# Designing a nanobody against the PPPDE domain of sdu1

The target is the PPPDE domain of the DeSI-like protein sdu1 from Schizosaccharomyces pombe.

Target sequence: MKVYINVYDLMPDSPVNKLAWTLGLGIYHTGLVLEGKEYAFGAHEIPGSTGVFATMPRPPLEGCRWRCSIALPNCTLPKPDVDRILIRLSQEFTGLSYSLLERNCNHFTNAAAIELTGSPIPSFLNRISRIGLAFPTITNALL

Starting nanobody, numbered sequentially rather than by an antibody scheme: EVQLVESGGGVVQPGGSLRLSCAASGFAFRSYNMYWYRQAAGIERELIASITKDRDIHYVDSVKGRFTISRDNSENTMYLQMNSLRAEDTGLYYCAADPSEPRYADFDSVYWGQGTLVTVSS

Folding the sequences together gives this model.
Amino acid sequence: MKVYINVYDLMPDSPVNKLAWTLGLGIYHTGLVLEGKEYAFGAHEIPGSTGVFATMPRPPLEGCRWRCSIALPNCTLPKPDVDRILIRLSQEFTGLSYSLLERNCNHFTNAAAIELTGSPIPSFLNRISRIGLAFPTITNALL
Amino acid sequence: EVQLVESGGGVVQPGGSLRLSCAASGFAFRSYNMYWYRQAAGIERELIASITKDRDIHYVDSVKGRFTISRDNSENTMYLQMNSLRAEDTGLYYCAADPSEPRYADFDSVYWGQGTLVTVSS
């Protein structure tokens, strides 16, 4: 099974954003594509309910711009094992567990990539959240 | 049973026009967002146009001004009028549908058609 990631830029298009993209310092959203569906993780207020959902690949998103697709190694697992992984991850990634810095959409995409392909997503996709965790005073001023 | 059936593909000269149709059945068409995707050889499918249940429309830059998406909820049909066709528009054109809101824990609500081939050649 072919697996890839769609990467979306959450910052406005500007010379600063172009530099941030080049340096891997942008704010990104990702979705994992498998068999014509894009799986993503988002926040909501319903207790005990998953934050994982599926859409068409590259949906039109307000405030986001598609930047690229990143191919991952093919998934060689049988379809039933893929389904079990996605169900288990959906139970782990509840909508209330969403955290901008500690458990965001890219953390879900990374977990799914590792379990489905053995390969993590590129580390720059969560660099800003890691910087935010290391410098909480600056992060709190910006949030 | 859910079906999306594309039609209207064919061979056309550069600068020509085609109109694609997507006939839908087996779901509440008026409650779904509808999409056109294109797949050129050796490339992943890419979104080219979308129309929401509320008729909000989006185009990618490469087709903006040349393509027009529309829907007819009384006939459960979506259309793509393609004008000023170019060689890079050659590919398989897919109709797709998903619910207007994310469906948590329901991964089966995303639907695809089988595609219709568009060839732009002199």

Every structure and every effect on binding described here comes from computation, not from an experiment.

1. Does D98Y improve predicted binding to the target? No, it makes it worse. In the parent sequence, the best design so far, D98 in the binder's CDR3 loop rests against target M56 and hydrogen bonds to its backbone. With tyrosine there, the nanobody cannot be placed reliably on the target. The ring may be too bulky for this spot.

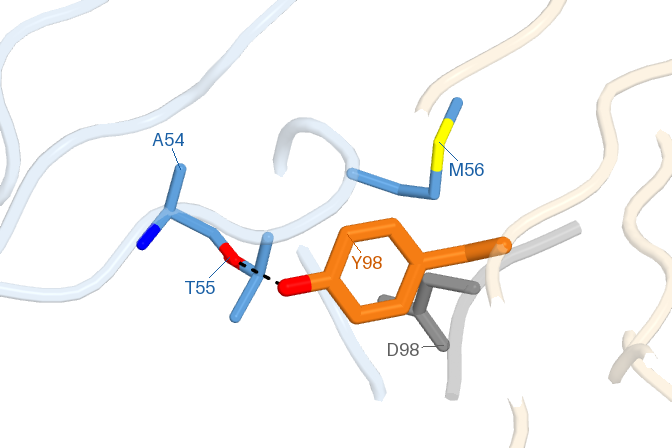
D98Y beside target A54, T55 and M56, with the old side chain in gray, the new one in orange and target residues in blue. Only one of the repeated predictions is pictured each time, with dashes for its possible hydrogen bonds; the text goes by what most predictions agree on, which may be fewer bonds.

2. What is the net effect of Y104F on modelled binding? Essentially none. Binder Y104, also in CDR3, lies against target H44, T50, G51 and F53, and phenylalanine keeps the same neighbors. This suggests that the ring matters more than its hydroxyl. The parent sequence stays as it is.

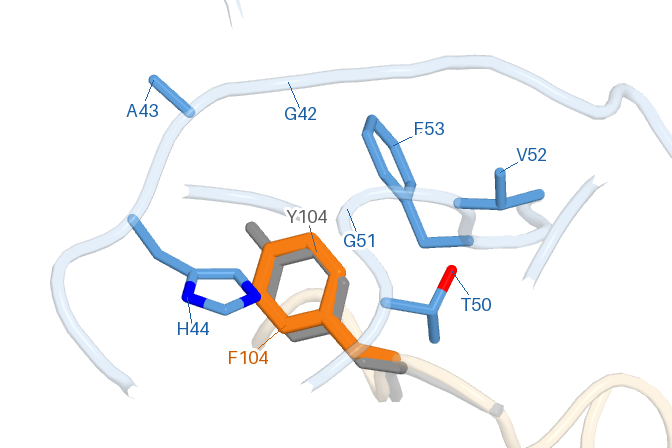
Y104F among target residues including H44, T50, G51 and F53.

3. Is predicted binding impaired by V110M? Yes, it is. Binder V110 in CDR3 nestles against target K37, T55 and M56, while the methionine candidate has no dependable binding geometry. A longer side chain may not fit where the compact valine does, and valine stays.

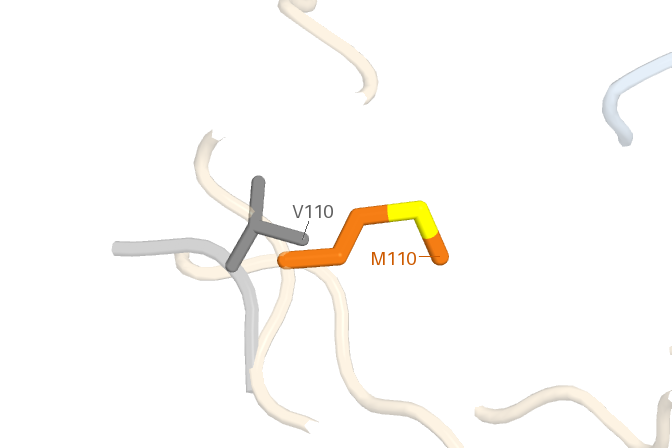
V110M, with the old binder laid onto the new pose.

4. Does Y111V compromise computed binding relative to the parent sequence? No, it matches it. Either side chain at this CDR3 position only grazes target M56. Elsewhere, binder T52 replaces H58 against target P60 and binder D98 reaches target T55, while binder Y37 loses its hydrogen bond to target P57 and binder W112 slips off that proline. The changes bring no net benefit, so Y111 remains.

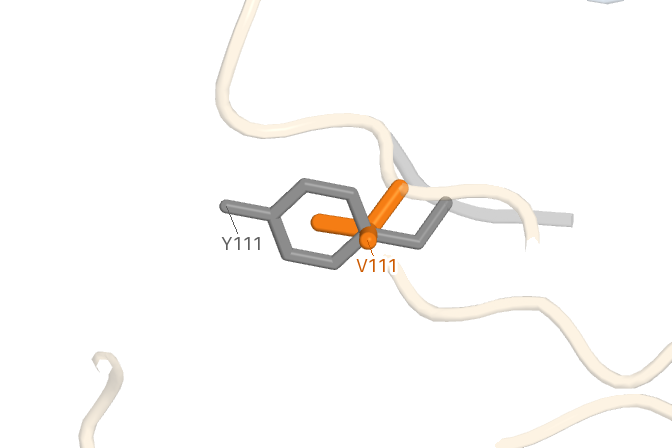
A close view of Y111V in the binder.

5. Does D98E improve predicted binding? No, it's roughly neutral. Glutamate keeps the charge and the hydrogen bond to the target M56 backbone, and its longer chain also touches target T55. Binder F107 picks up target S90, while binder W112 loses target P57. The starting design is still the parent sequence.

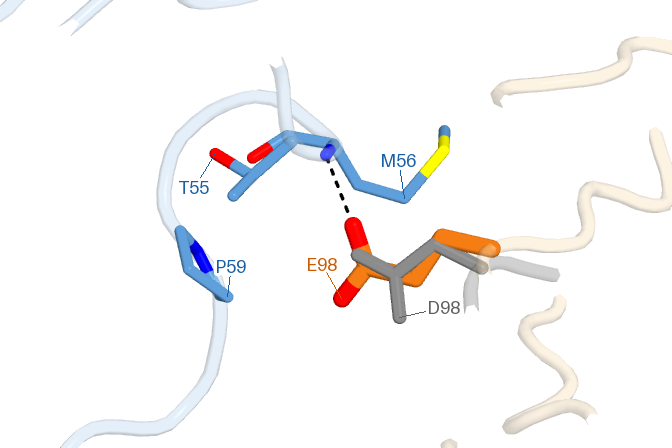
D98E beside target T55, M56 and P59.

6. What happens to modelled binding when the parent sequence takes on P102M? Probably a net loss. Binder P102 in CDR3 sits against the ring of target F53, and with methionine the complex becomes too uncertain to interpret. Proline restricts the backbone, so it may help shape the loop as well as supply a contact. It is retained.

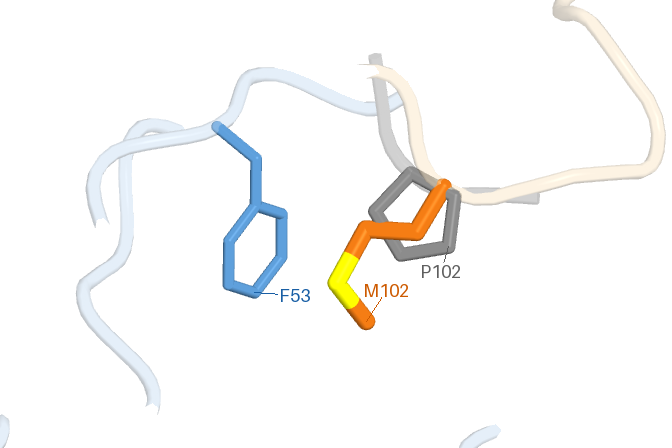
P102M next to target F53.

7. Is predicted binding impaired by Y104F + D108W? No, it's preserved, although the contacts shift. Binder D108 in CDR3 forms a salt bridge with target K37, whereas tryptophan leans on target D83. The binder's ring at 104 keeps target T50 but trades H44, G51 and F53 for I87 and S90. Binder F107 also loses its backbone hydrogen bond to target K37 and its contact with target F53. New packing may offset these losses, but neither substitution is kept.

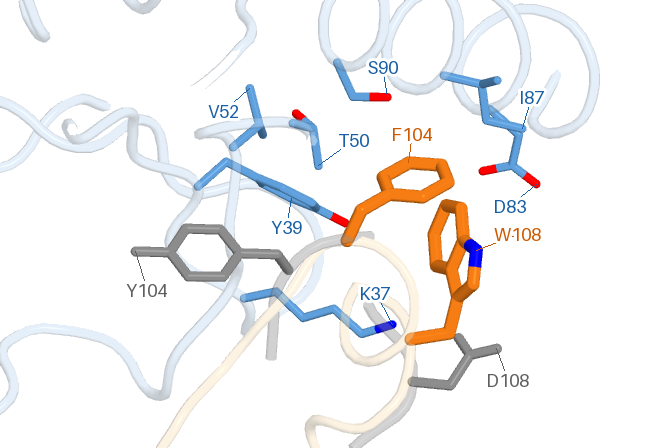
Y104F + D108W with target residues including K37, T50, D83, I87 and S90.

8. Does D98E + A105G compromise computed binding? No, it's a large improvement. Binder E98 again adds target T55 to its hold on M56. In the same loop, A105 only brushes target T50 and V52, but glycine forms a backbone-to-backbone hydrogen bond with V52. Losing the methyl group plausibly lets the main chain bend or approach closely enough to pair. Since D98E alone is neutral, glycine is the likely source of the gain. This candidate becomes the parent sequence.

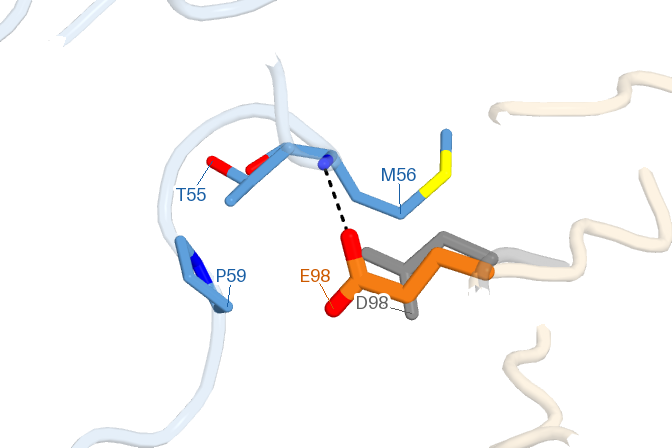
The D98E substitution with target T55, M56 and P59.

9. Does E98D + G105D improve predicted binding? No, it weakens it. Binder D98 keeps the hydrogen bond to target M56 but lets go of T55. Binder D105 touches target T50 and no longer pairs with the V52 backbone, although binder Y104 now contacts that valine. The missing hydrogen bond is a plausible cause, but this candidate alone cannot separate the two substitutions. The parent sequence keeps E98 and G105.

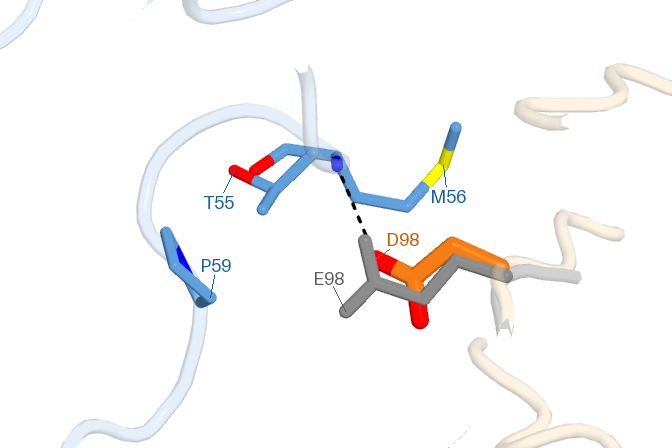
The E98D substitution with target T55, M56 and P59.

10. What is the net effect of E98D alone? A gain in predicted binding. Aspartate gives up target T55 while keeping its packing and hydrogen bond at target M56, so the contacts do not explain the gain. The result does point to G105D as the liability in candidate 9, and to A105G as the benefit in candidate 8. The new parent sequence differs from the start only by A105G.

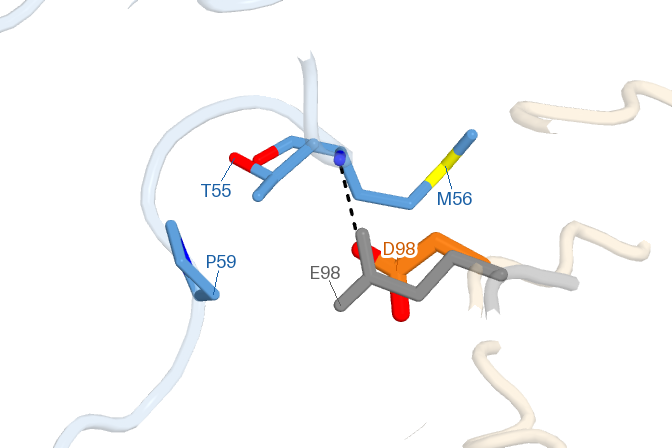
E98D beside target T55, M56 and P59.

11. Is modelled binding impaired by D106F? Yes, severely. Binder D106 in CDR3 hardly reaches target A54, and phenylalanine finds no lasting partner. Farther away, binder T52 gains target L61, and the salt bridge from binder E44 to target K2 disappears. The local contacts do not account for so large a loss, though a bulky hydrophobic group between binder G105 and F107 might disturb the loop. D106 stays.

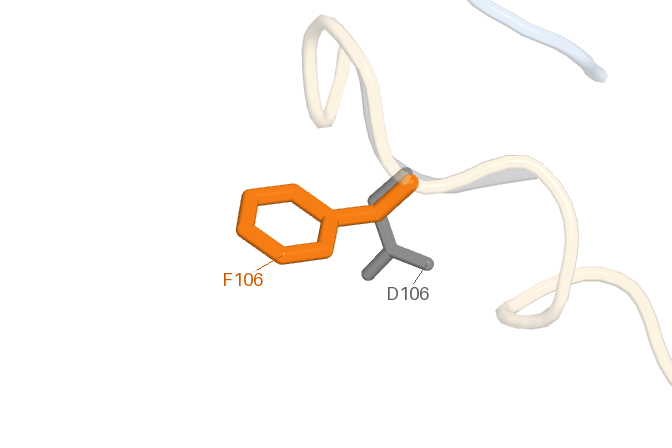
A close view of D106F in the binder.

12. Does D56T + D98A compromise predicted binding relative to the parent sequence? No, the two are about level. Binder position 56, in CDR2, makes no persistent target contact with either residue. Binder A98 still touches target M56 but has no side chain group to hydrogen bond with, while binder F107 gains target L86 and S90. That hydrogen bond therefore looks dispensable, at least in this combination. Neither substitution is carried forward.

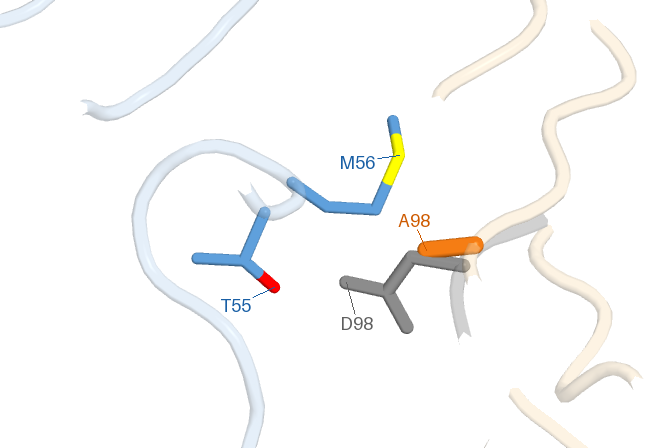
D98A next to target T55 and M56.

13. Does I57T + D98E improve computed binding? No, it makes little difference. Binder position 57 in CDR2 has no consistent target partner before or after. Binder E98 adds target T55 as before, and binder Y35 and F107 gain target P60 and L86, respectively. The advantage of aspartate in candidate 10 thus seems to depend on context. The parent sequence is unchanged.

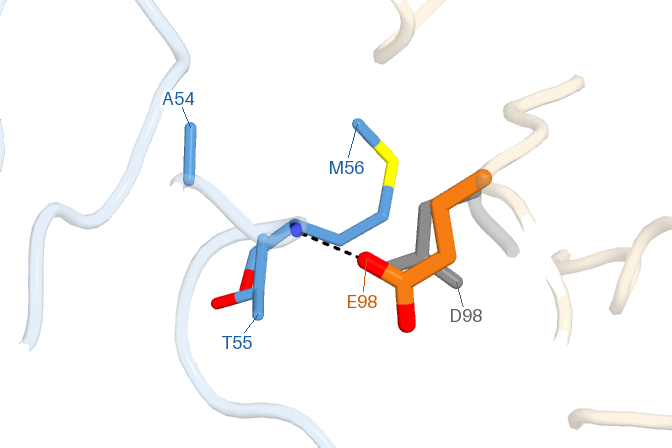
D98E with target A54, T55 and M56.

14. What is the net effect of V110F on predicted binding? A large loss. Binder V110 fits against target K37, A54, T55 and M56. With phenylalanine, the nanobody docks differently and the ring meets target I46 and S49 instead. Together with V110M, this suggests that the original site has little room for a larger side chain. Valine is kept.

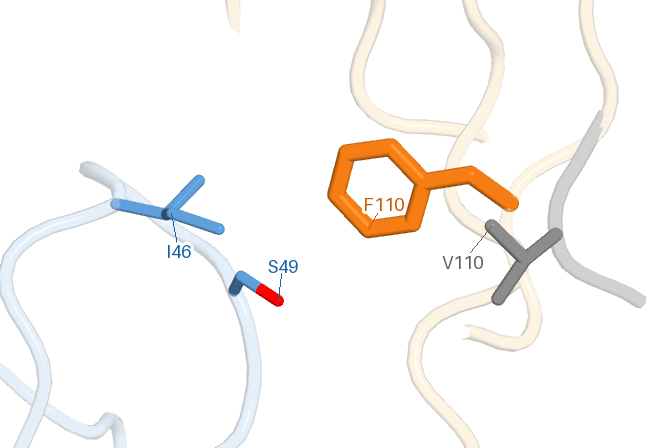
V110F with target I46 and S49, the old binder laid onto the new pose.

15. Is modelled binding impaired by S50V? Not at all; it's enhanced. Binder S50 in CDR2 only skims target P60, whereas valine settles against it. A small hydrophobic side chain is probably a better match than a hydroxyl for proline's nonpolar ring. Binder H58 loses target P60, but binder Y35 gains target P59 and P60, and binder L47 gains target R58. S50V joins A105G in the parent sequence.

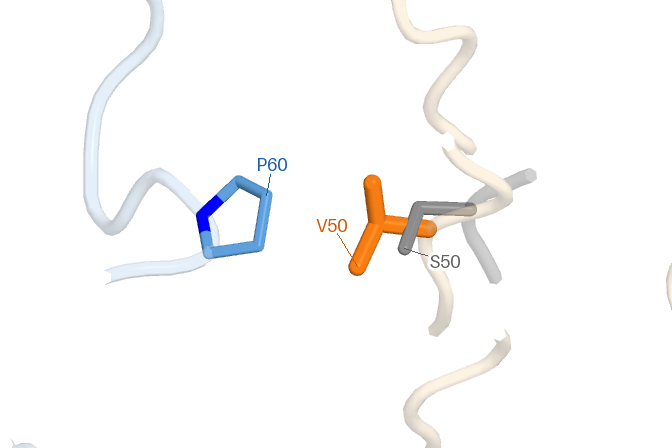
S50V next to target P60.

16. Does D98E + V110G compromise predicted binding? Yes, heavily. Binder E98 makes the same contacts with target T55 and M56 that D98 now does. Binder G110, however, gives up valine's packing on target K37, A54 and T55 and scarcely reaches M56. Binder Y35, Y37 and T52 also lose target P59, M56 and P60, respectively. New contacts, including a hydrogen bond from binder S109 to the target A54 backbone, apparently fail to compensate. The pair is dropped, with neither substitution singled out by this result.

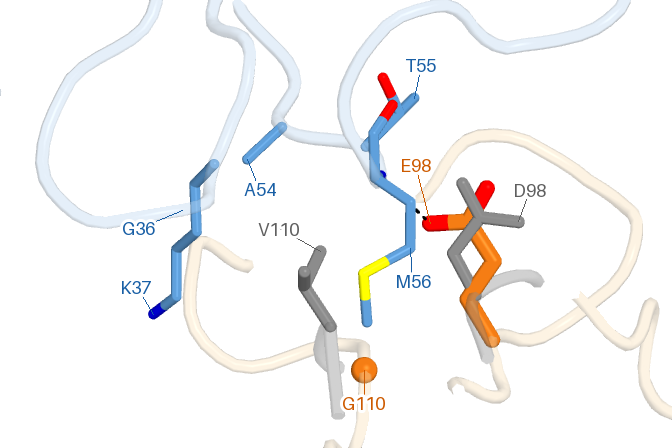
D98E + V110G with target G36, K37, A54, T55 and M56.

17. Does V110G alone improve computed binding? No, it's roughly neutral. Glycine again sheds valine's packing. Binder Y37 loses target M56, binder D98 loses target T55, and binder E44 swaps its salt bridge with target K2 for contact with target Y4, while binder F107 gains target S90. These contacts do not readily explain the tolerance. The large loss in candidate 16 evidently requires D98E in this background, perhaps because two more flexible residues together loosen CDR3. The parent sequence keeps V110.

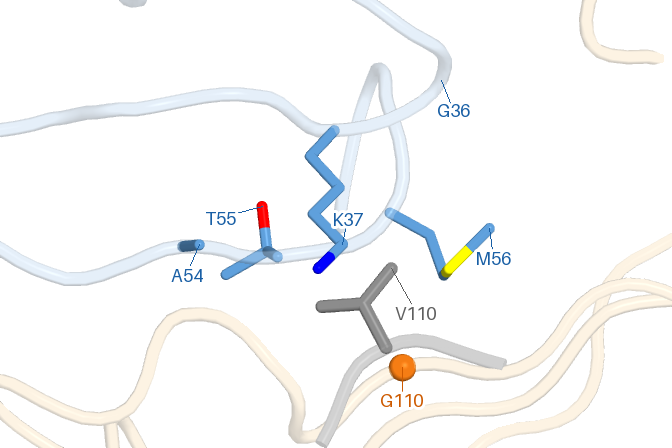
V110G with target G36, K37, A54, T55 and M56.

The best design overall is candidate 15, which carries S50V + A105G. Its interface is modelled with confidence, and it is predicted to bind far better than the starting nanobody.

Final sequence: EVQLVESGGGVVQPGGSLRLSCAASGFAFRSYNMYWYRQAAGIERELIAVITKDRDIHYVDSVKGRFTISRDNSENTMYLQMNSLRAEDTGLYYCAADPSEPRYGDFDSVYWGQGTLVTVSS

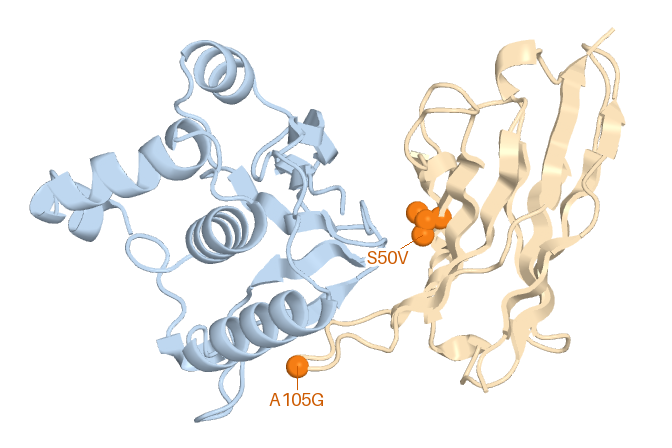
The whole final complex, with the target in pale blue, the binder in pale orange and the S50V and A105G sites as orange spheres.

So what does this target want from a binder? The predictions favor a CDR3 that follows the target from T50 to M56 and pairs with its backbone. Glycine is the best residue tried at binder position 105, where it hydrogen bonds to target V52 and neither alanine nor aspartate does. Around it, binder P102, F107 and an aromatic ring at 104 gather on target F53, while binder D108 forms a salt bridge with target K37.

The predictions also favor nonpolar cover for the target's proline-rich stretch from M56 to P60. Valine suits binder position 50 better than serine, joining binder Y35 and T52 on target P60. The binder's framework residues Y37 and W112 cover target M56 and P57 and hydrogen bond to the target backbone.

Beside target M56, compact side chains fare best in the models: aspartate at binder position 98, where alanine and glutamate are tolerated in some settings, and valine at 110. The binder changes to avoid are tyrosine at 98, methionine or phenylalanine at 110, D98E combined with V110G, and probably methionine at 102. Phenylalanine at 106 is also strongly disfavored, even though that position has almost no contact with the target.